# Side-chain substitutions in a minibinder against RecJ

A tyrosine on a target helix, just beyond an acidic loop, offered a binder both an aromatic surface and a hydrogen-bonding partner. It belonged to recombinase RecJ from Micrococcales, and the sequence used here may represent one domain of that protein.

Target sequence: MYAIIIEAPDAPGLAERLRSLPALTEGAVLESPSSGRLSAVLAEPGPAIDVALEALRTPGVSVGVGISSGGPDDAGYASAYARAAVQRCTPAPSAGRAAFRNVFVEAADPALADAATGLARLLARLVGMRTEAEWRVVDLLVPGVRGQHRAVGEALGISPQAVSKALIRTGWHEQSEGRSGLVEIMRRLNNS

Starting minibinder: MRVTNNTSEEQLLDAILEEFESLGVKLSRRKGRKMVKKGLANGGTPIEIFVLALVALWRLKRQ

Predicted structure:
């Protein structure tokens, strides 16, 4: 089980945005236990990362990820690890500012959890540093679709070359590959 | 033993002390009991208290 705890200045506004994600529209419940906190428990690591990164594009947000398996209390353990993780966080003070400690992963294997944390922070840095213009490009992209740069360029009134340059500047492909690596690490944490 | 939310206070303390000893970190039974009682007084469940103790233990070993 993969638990996500999010602390945010505007948790209700963030919750509204998060509930449109496939990860949360397909059976996972996003809870609001307090005005500044959101939580979810997910069965798969990919959806958990997607929720975490969407939250982390907003300044002032902290995310704790907790992972546990192998017993009837897995959701309870995962949630306890996520709570411990979010307590370690320091959120980004404003958009476009680096925040090295706005996400932590905790689990029963602390060395592998620290590896997951390091990769999650690299991904969080990419999504936290993007401009609104860059987000307009990135938000239209679908992973694994060929030839989409022309259609995205037409929708935004820019050339396909400008779309491609934005992908390079934003690290879109690095984020996609980094996400796949983080999925693998989190699966191993779930099996440990 | 895996801690559950039905784990008694004494079993929880024993589980925490066992984990500290396994990593060579000193924690007296008296200090461990104070930690457990504080966690329970704050409304923590046995699982929550155990996990917080493990995360704290690991941080001590990583310094």
């Amino acid at each position: 089980m993969y638990a996500i705890i999010i602390e945010a200045p505007d948790a209700p506004g963030l919750a509204e945005r998060l509930r449109s994600l496939p990860a949360l529209t397909e059976g996972a419940v996003l809870e609001s236990p307090s005005s500044g906190r959101l939580s979810a428990v997910l069965a798969e690591p990919g959806p958990a990362i997607d929720v975490a990164l969407e939250a982390l594009r907003t300044p002032g947000v902290s995310v704790g990820v907790g992972i546990s398996s192998g017993g009837p209390d897995d959701a309870g353990y995962a949630s306890a690890y996520a709570r411990a993780a979010v307590q370690r966080c320091t959120p980004a003070p404003s958009a476009g500012r680096a925040a090295f400690r706005n996400v932590f992963v905790e689990a029963a294997d602390p060395a592998l959890a620290d590896a997951a944390t390091g990769l999650a922070r690299l991904l969080a840095r990419l999504v936290g540093m993007r401009t609104e213009a860059e987000w307009r490009v990135v938000d239209l992209l679908v992973p694994g679709v060929r030839g989409q740069h022309r259609a995205v360029g037409e929708a935004l009134g820019i050339s396909p070359q400008a779309v491609s340059k934005a992908l390079i500047r934003t690290g879109w492909h690095e984020q996609s590959e980094g996400r796949s690596g983080l999925v693998e690490i989190m699966r191993r944490l779930n099996n440990s | 033993m895996r801690v559950t939310n039905n784990t008694s206070e004494e079993q929880l303390l024993d589980a925490i002390l066992e984990e500290f000893e396994s990593l060579g970190v000193k924690l007296s039974r008296r200090k461990g009991r104070k930690m457990v009682k504080k966690g329970l007084a704050n409304g923590g469940t046995p699982i929550e208290i155990f996990v917080l103790a493990l995360v704290a233990l690991w941080r001590l070993k990583r310094q």

All structures and binding effects described here were computed, and would need experiments to confirm them.

That tyrosine, target Y77, met R2 and V3 in the binder's N-terminal loop and I47, F50 and V51 in its third helix. Along this helix, binder V51, L52 and V55 covered target A80, Y81 and A84, while binder W58 rested against target P110 and A111. Binder R2, E48 and R62 formed salt bridges with target D74, R83 and D114, respectively.

Each variant was made from the best binder so far, called the current lead, and compared with it.

## R2M+V3M

Consider R2M+V3M: relative to the starting design, predicted affinity was lowered. In the binder's loop, R2 had paired with target D74, and V3 had made a backbone hydrogen bond to target Y77. Methionine cannot form a salt bridge, a plausible cost, although the variant could not be placed reliably on the target.

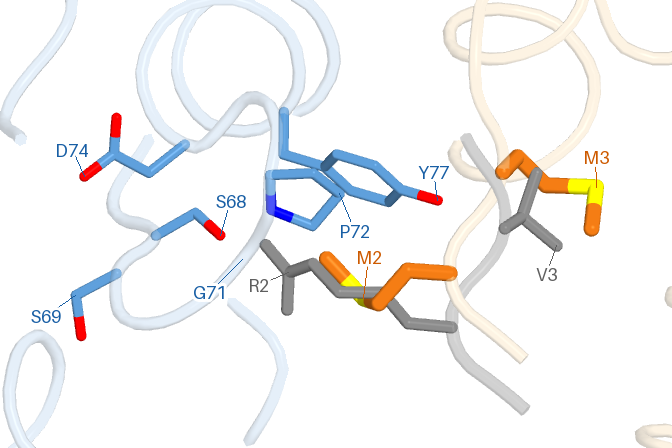
R2M+V3M near target P72, D74 and Y77, with old side chains in gray, new ones in orange and target residues in blue. In every panel, a dashed line is a polar contact in that particular model; the discussion ignores those that don't recur across predictions.

## V3F

After V3F alone, the computed affinity was lower. A backbone hydrogen bond does not require valine, so the larger ring may instead have disturbed how the loop lay against target Y77. No dependable model of the complex was available to check this.

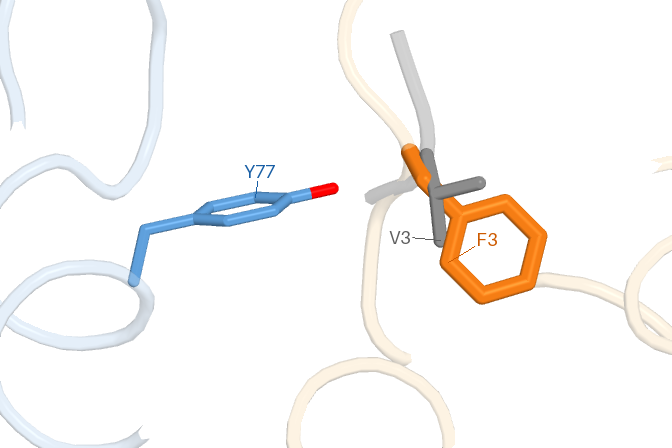
V3F beside target Y77.

## R2N+I47G+V51I+R62N

Once R2N+I47G+V51I+R62N was made, the binder was expected to grip far more loosely, and its position became uncertain. The asparagines removed the charges that had paired with target D74 and D114. Glycine, a poor helix former, removed the side chain touching target D73 and Y77, while isoleucine added bulk near target A80. Any of these could have contributed.

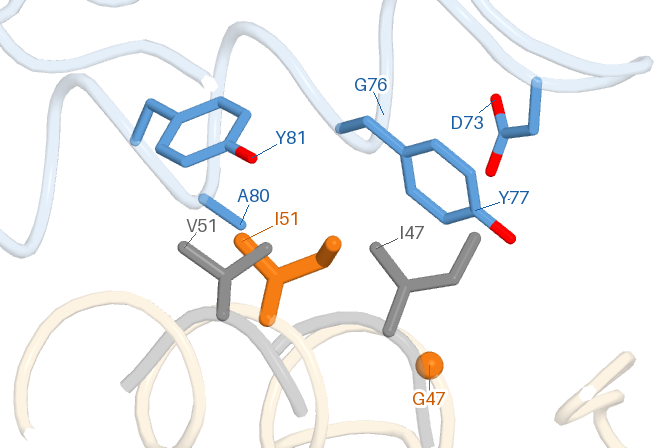
V51I and I47G with target D73, Y77, A80 and Y81.

## R2V+V51E+L54V+R59S

Binding after R2V+V51E+L54V+R59S was predicted to be greatly reduced, with no clear binding geometry. Glutamate put a charge where binder V51 had nestled among target Y77, A80 and Y81, and burying it would probably be costly. The other substitutions replaced side chains that had paired with target D74, grazed target Y81 and leaned on target R88.

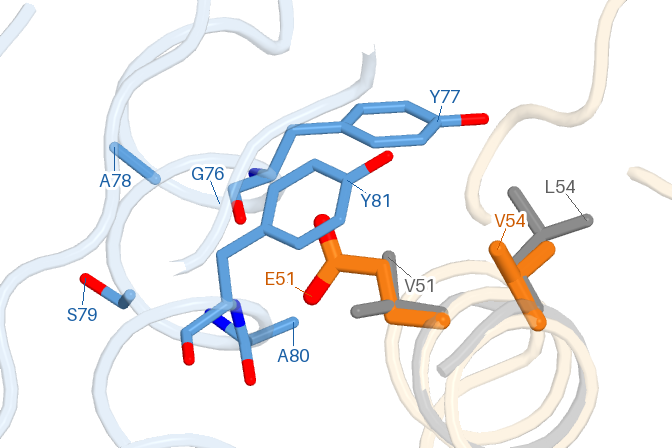
V51E and L54V laid onto the earlier design's pose, near target Y77, A80 and Y81.

## I47K+E48A+V51K+R62K

For I47K+E48A+V51K+R62K, the interface was computed to bind far worse, and its contacts could not be assigned. Lysines replaced two nonpolar residues facing target Y77, and alanine removed the acidic partner of target R83. These were harsher chemical changes than R62K, which preserved a positive charge, but their effects were not separated.

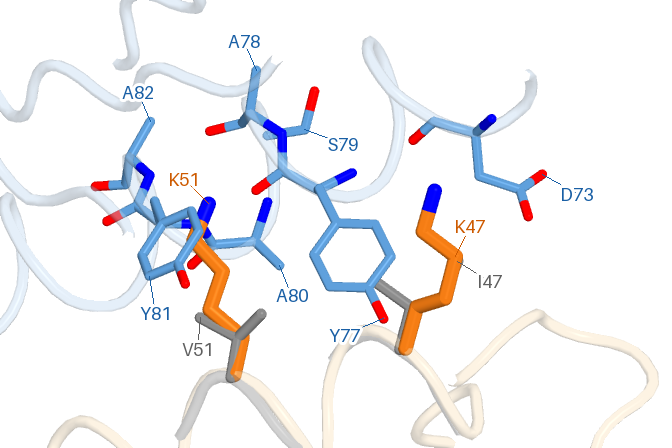
V51K and I47K superimposed on the earlier design's pose, near target D73, Y77 and Y81.

## V3A+F50V+L54F+R62K

Against the current lead, V3A+F50V+L54F+R62K was predicted to be weaker. Two side chains near target Y77 shrank, one near target Y81 grew, and lysine replaced the arginine facing target D114. A poorer fit around the tyrosines was one possible reason, though no trustworthy bound structure emerged.

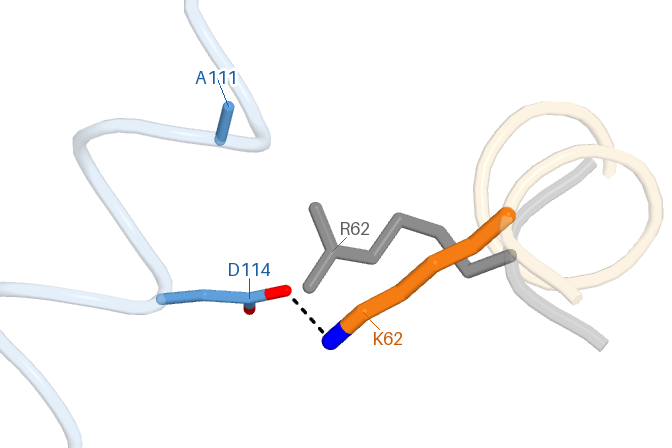
R62K with target A111 and D114.

## E48I

With E48I, predicted affinity fell relative to the current lead. Binder E48 had reached from the third helix to target R83, and isoleucine offered no charge to replace it. Although the new contacts were uncertain, this single substitution suggested that the salt bridge was useful.

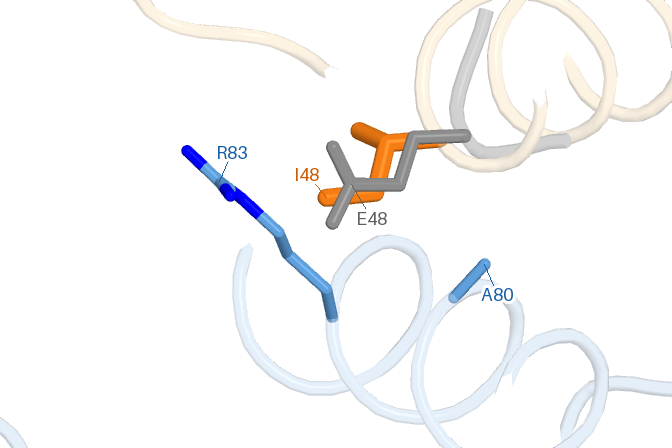
E48I beside target A80 and R83.

## L54R+R62K

After L54R+R62K, the computed affinity was far higher. Binder L54 had only brushed target Y81, whereas the longer, polar R54 hydrogen-bonded to it. Binder K62 kept the salt bridge to target D114, and the unchanged binder R59 gained bridges to target E106 and D114.

This richer polar network probably explained the gain, although neither substitution was tested alone. Both were carried forward in the new lead.

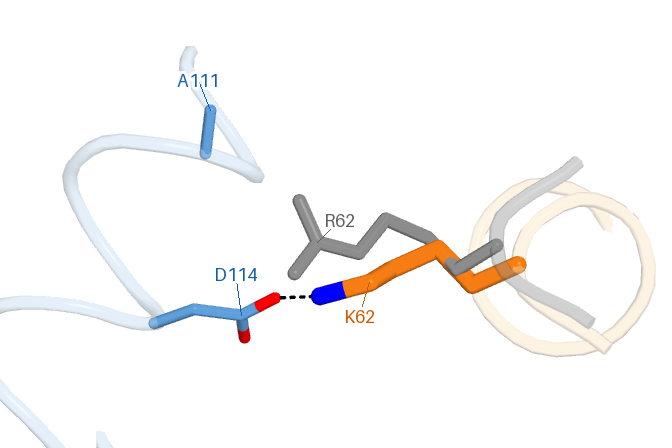
R62K near target A111 and D114.

## F50I+V51M

Once F50I+V51M was made, the expected grip was far looser, with no well-defined complex. Binder F50 had only skimmed target Y77 in the current lead, whereas binder V51 sat against target Y77, A80 and Y81. Methionine may have been too long for that space, though losing the neighboring ring could also have mattered.

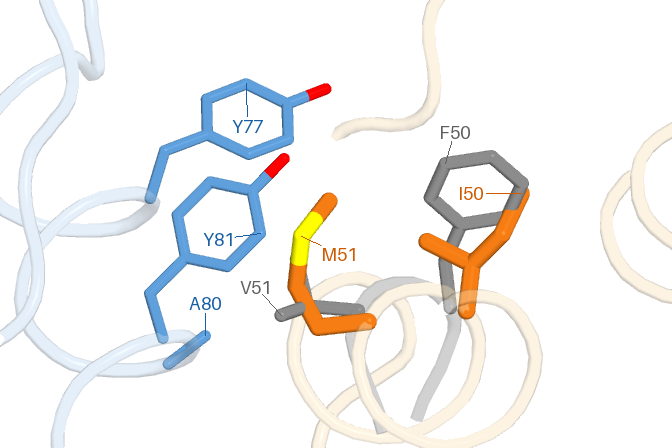
V51M and F50I with target Y77, A80 and Y81.

## E19Y

Binding after E19Y was reduced, according to the prediction. In the binder's first helix, neither glutamate nor tyrosine at this position touched the target consistently, so the contacts did not explain the result.

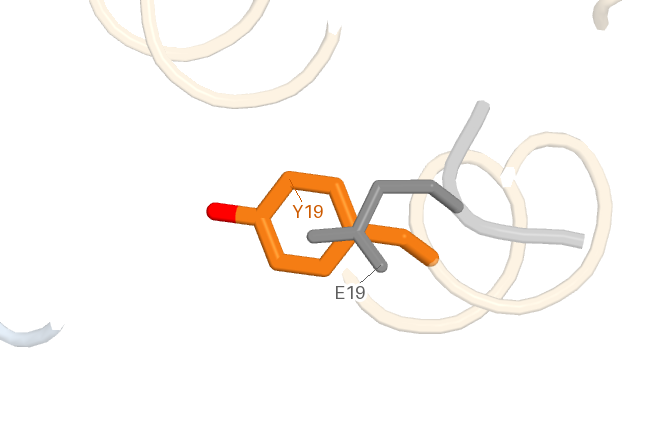
E19Y, with no target residue close enough to be drawn.

## I47Y+R59H

For I47Y+R59H, the modelled interface bound far worse. Binder H59 hydrogen-bonded to target R88 and E106 but lacked arginine's salt bridges to target E106 and D114. Binder Y47 lay against target Y77 and A80, giving up target D73, while binder R2 lost its hold on target P72, D74 and Y77. The bulky ring may have displaced the binder's loop, compounding the loss of charge pairing.

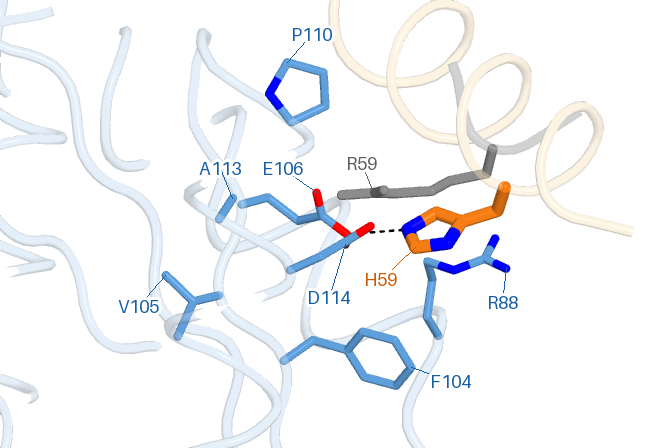
R59H among target R88, E106, P110 and D114.

## E19Y+G44D+F50Y+R59Q

Compared with the current lead, E19Y+G44D+F50Y+R59Q was stronger in predicted binding. D44, in a binder loop, gained a salt bridge to target R83, which glycine could not provide. Binder Q59 surrendered arginine's salt bridges but replaced a like-charge encounter with target R88 by a hydrogen bond. Binder Y19 and Y50 only grazed target P110 and Y77, respectively.

Elsewhere, hydrogen bonds formed from binder R54 to the backbone of target A108 and from binder W58 to target D114, although binder K62 approached the similarly charged target R88. Better complementarity to the target's arginines was a reasonable inference, but no single substitution could be credited. All four were carried forward.

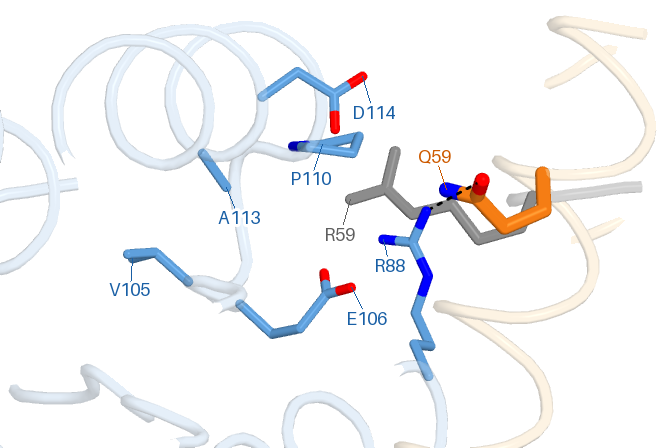
R59Q among target R88, E106, P110 and D114.

## Y19M+I47M+Y50F+V51F

Consider Y19M+I47M+Y50F+V51F: predicted affinity dropped sharply, and the binder had no reliable placement. Binder positions 19 and 50 had made only glancing contacts, whereas 47 and 51 had sat against target Y77. Phenylalanine may have overfilled the space at 51. Every replacement of V51 had fared badly, though always alongside other substitutions.

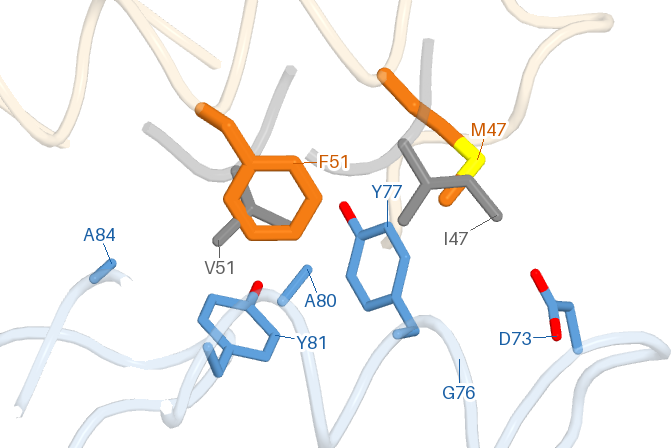
V51F and I47M near target D73, Y77, A80 and Y81.

## L52A

After L52A, the computed affinity was about the same. Binder L52 had touched target A84, and the shorter alanine made no lasting contact. That packing appeared dispensable, perhaps because binder V55 also covered target A84. The current lead kept its leucine.

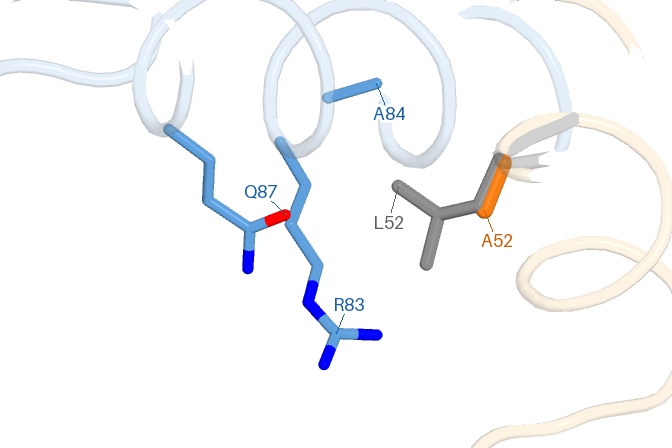
L52A beside target R83, A84 and Q87.

## R2K+W58R

Once R2K+W58R was made, the binder was predicted to hold the target far more loosely. Despite keeping a positive charge, binder K2 lost contact with target D74 and Y77. Binder R58 still touched target P110 and reached target E106 and the backbone of A107 and A108, but gave up tryptophan's contacts with target A111 and D114.

Binder R54 also lost its hydrogen bonds, possibly through competition between neighboring arginines. The new polar contacts apparently did not repay these losses.

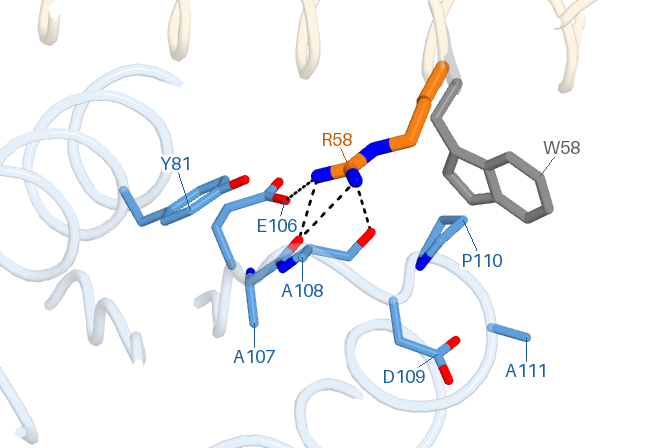
W58R with target E106, A107, A108, P110 and A111.

## D44T+E48K+R54S+V55R

Binding after D44T+E48K+R54S+V55R was computed to be much reduced, and no credible arrangement was found. Target R83 lost its acidic partners, one becoming a potentially repulsive lysine. Serine was probably too short to reach target Y81 and A108, and arginine introduced bulk and charge where binder V55 had fitted against target Y81, A84 and E106.

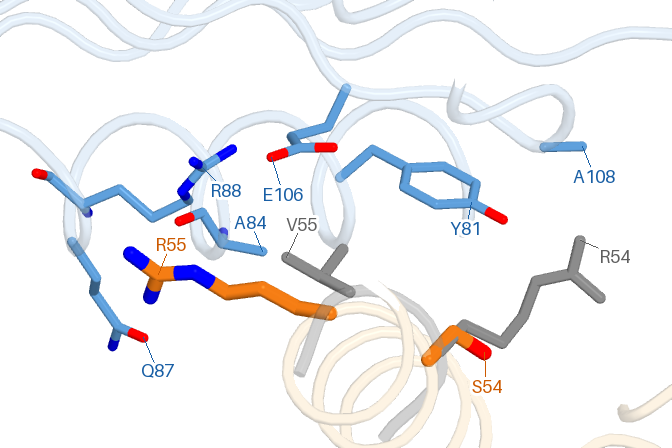
V55R and R54S laid onto the earlier design's pose, near target Y81, A84, E106 and A108.

## L57A

For L57A, the interface was predicted to bind better. Neither residue at this third-helix position made steady contact with the target, and packing was lost between binder I47 and target D73 and between binder K62 and target D114. The contacts therefore left the gain unexplained. The substitution was retained.

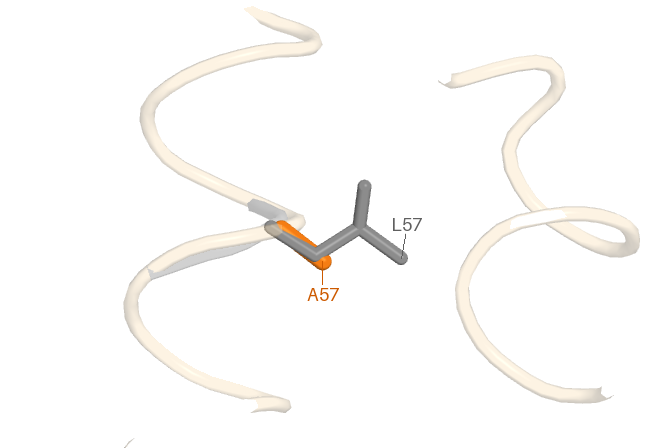
L57A, with no target residue near enough to show.

## The resulting design

The best design overall carried E19Y+G44D+F50Y+L54R+L57A+R59Q+R62K. It ranked far above the start in predicted binding, with a confidently modelled interface.

Final sequence: MRVTNNTSEEQLLDAILEYFESLGVKLSRRKGRKMVKKGLANGDTPIEIYVLARVAAWQLKKQ

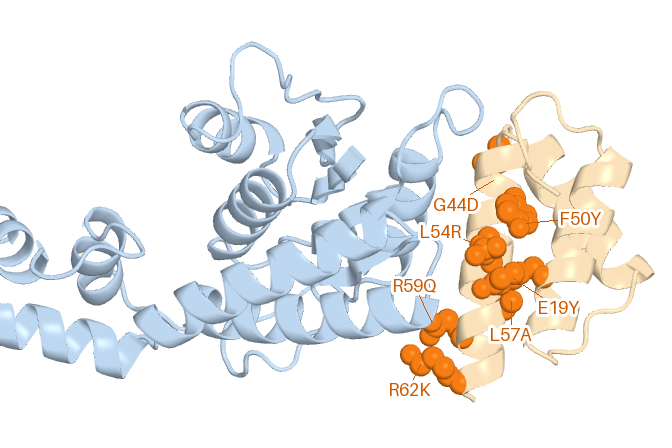
The whole final complex, with the target in pale blue, the binder in pale orange and side chains that differ from the start as orange spheres.

## What this target wants from a binder

The predictions favored a compact nonpolar center, with binder I47, V51 and V55 against target Y77, A80, Y81 and A84, and an aromatic residue at binder position 50 alongside. Binder W58 supplied a broad ring for target P110 and A111 and a hydrogen bond to target D114.

Around that center, the preferred side chains matched the target's polar groups: acidic binder D44 and E48 for target R83, neutral binder Q59 for target R88, and basic binder R2 and K62 for target D74 and D114. Binder R54 provided a long hydrogen-bond donor for target Y81 and A108. Alanine was tolerated at binder position 52 and favored at 57.

The predictions disfavored variants with added bulk or charge in the center, glycine at binder position 47, phenylalanine at 3, no acid at 48, or a replacement for R2 or W58. Most of these preferences came from combined substitutions, so they supported the overall pattern more firmly than any one residue choice.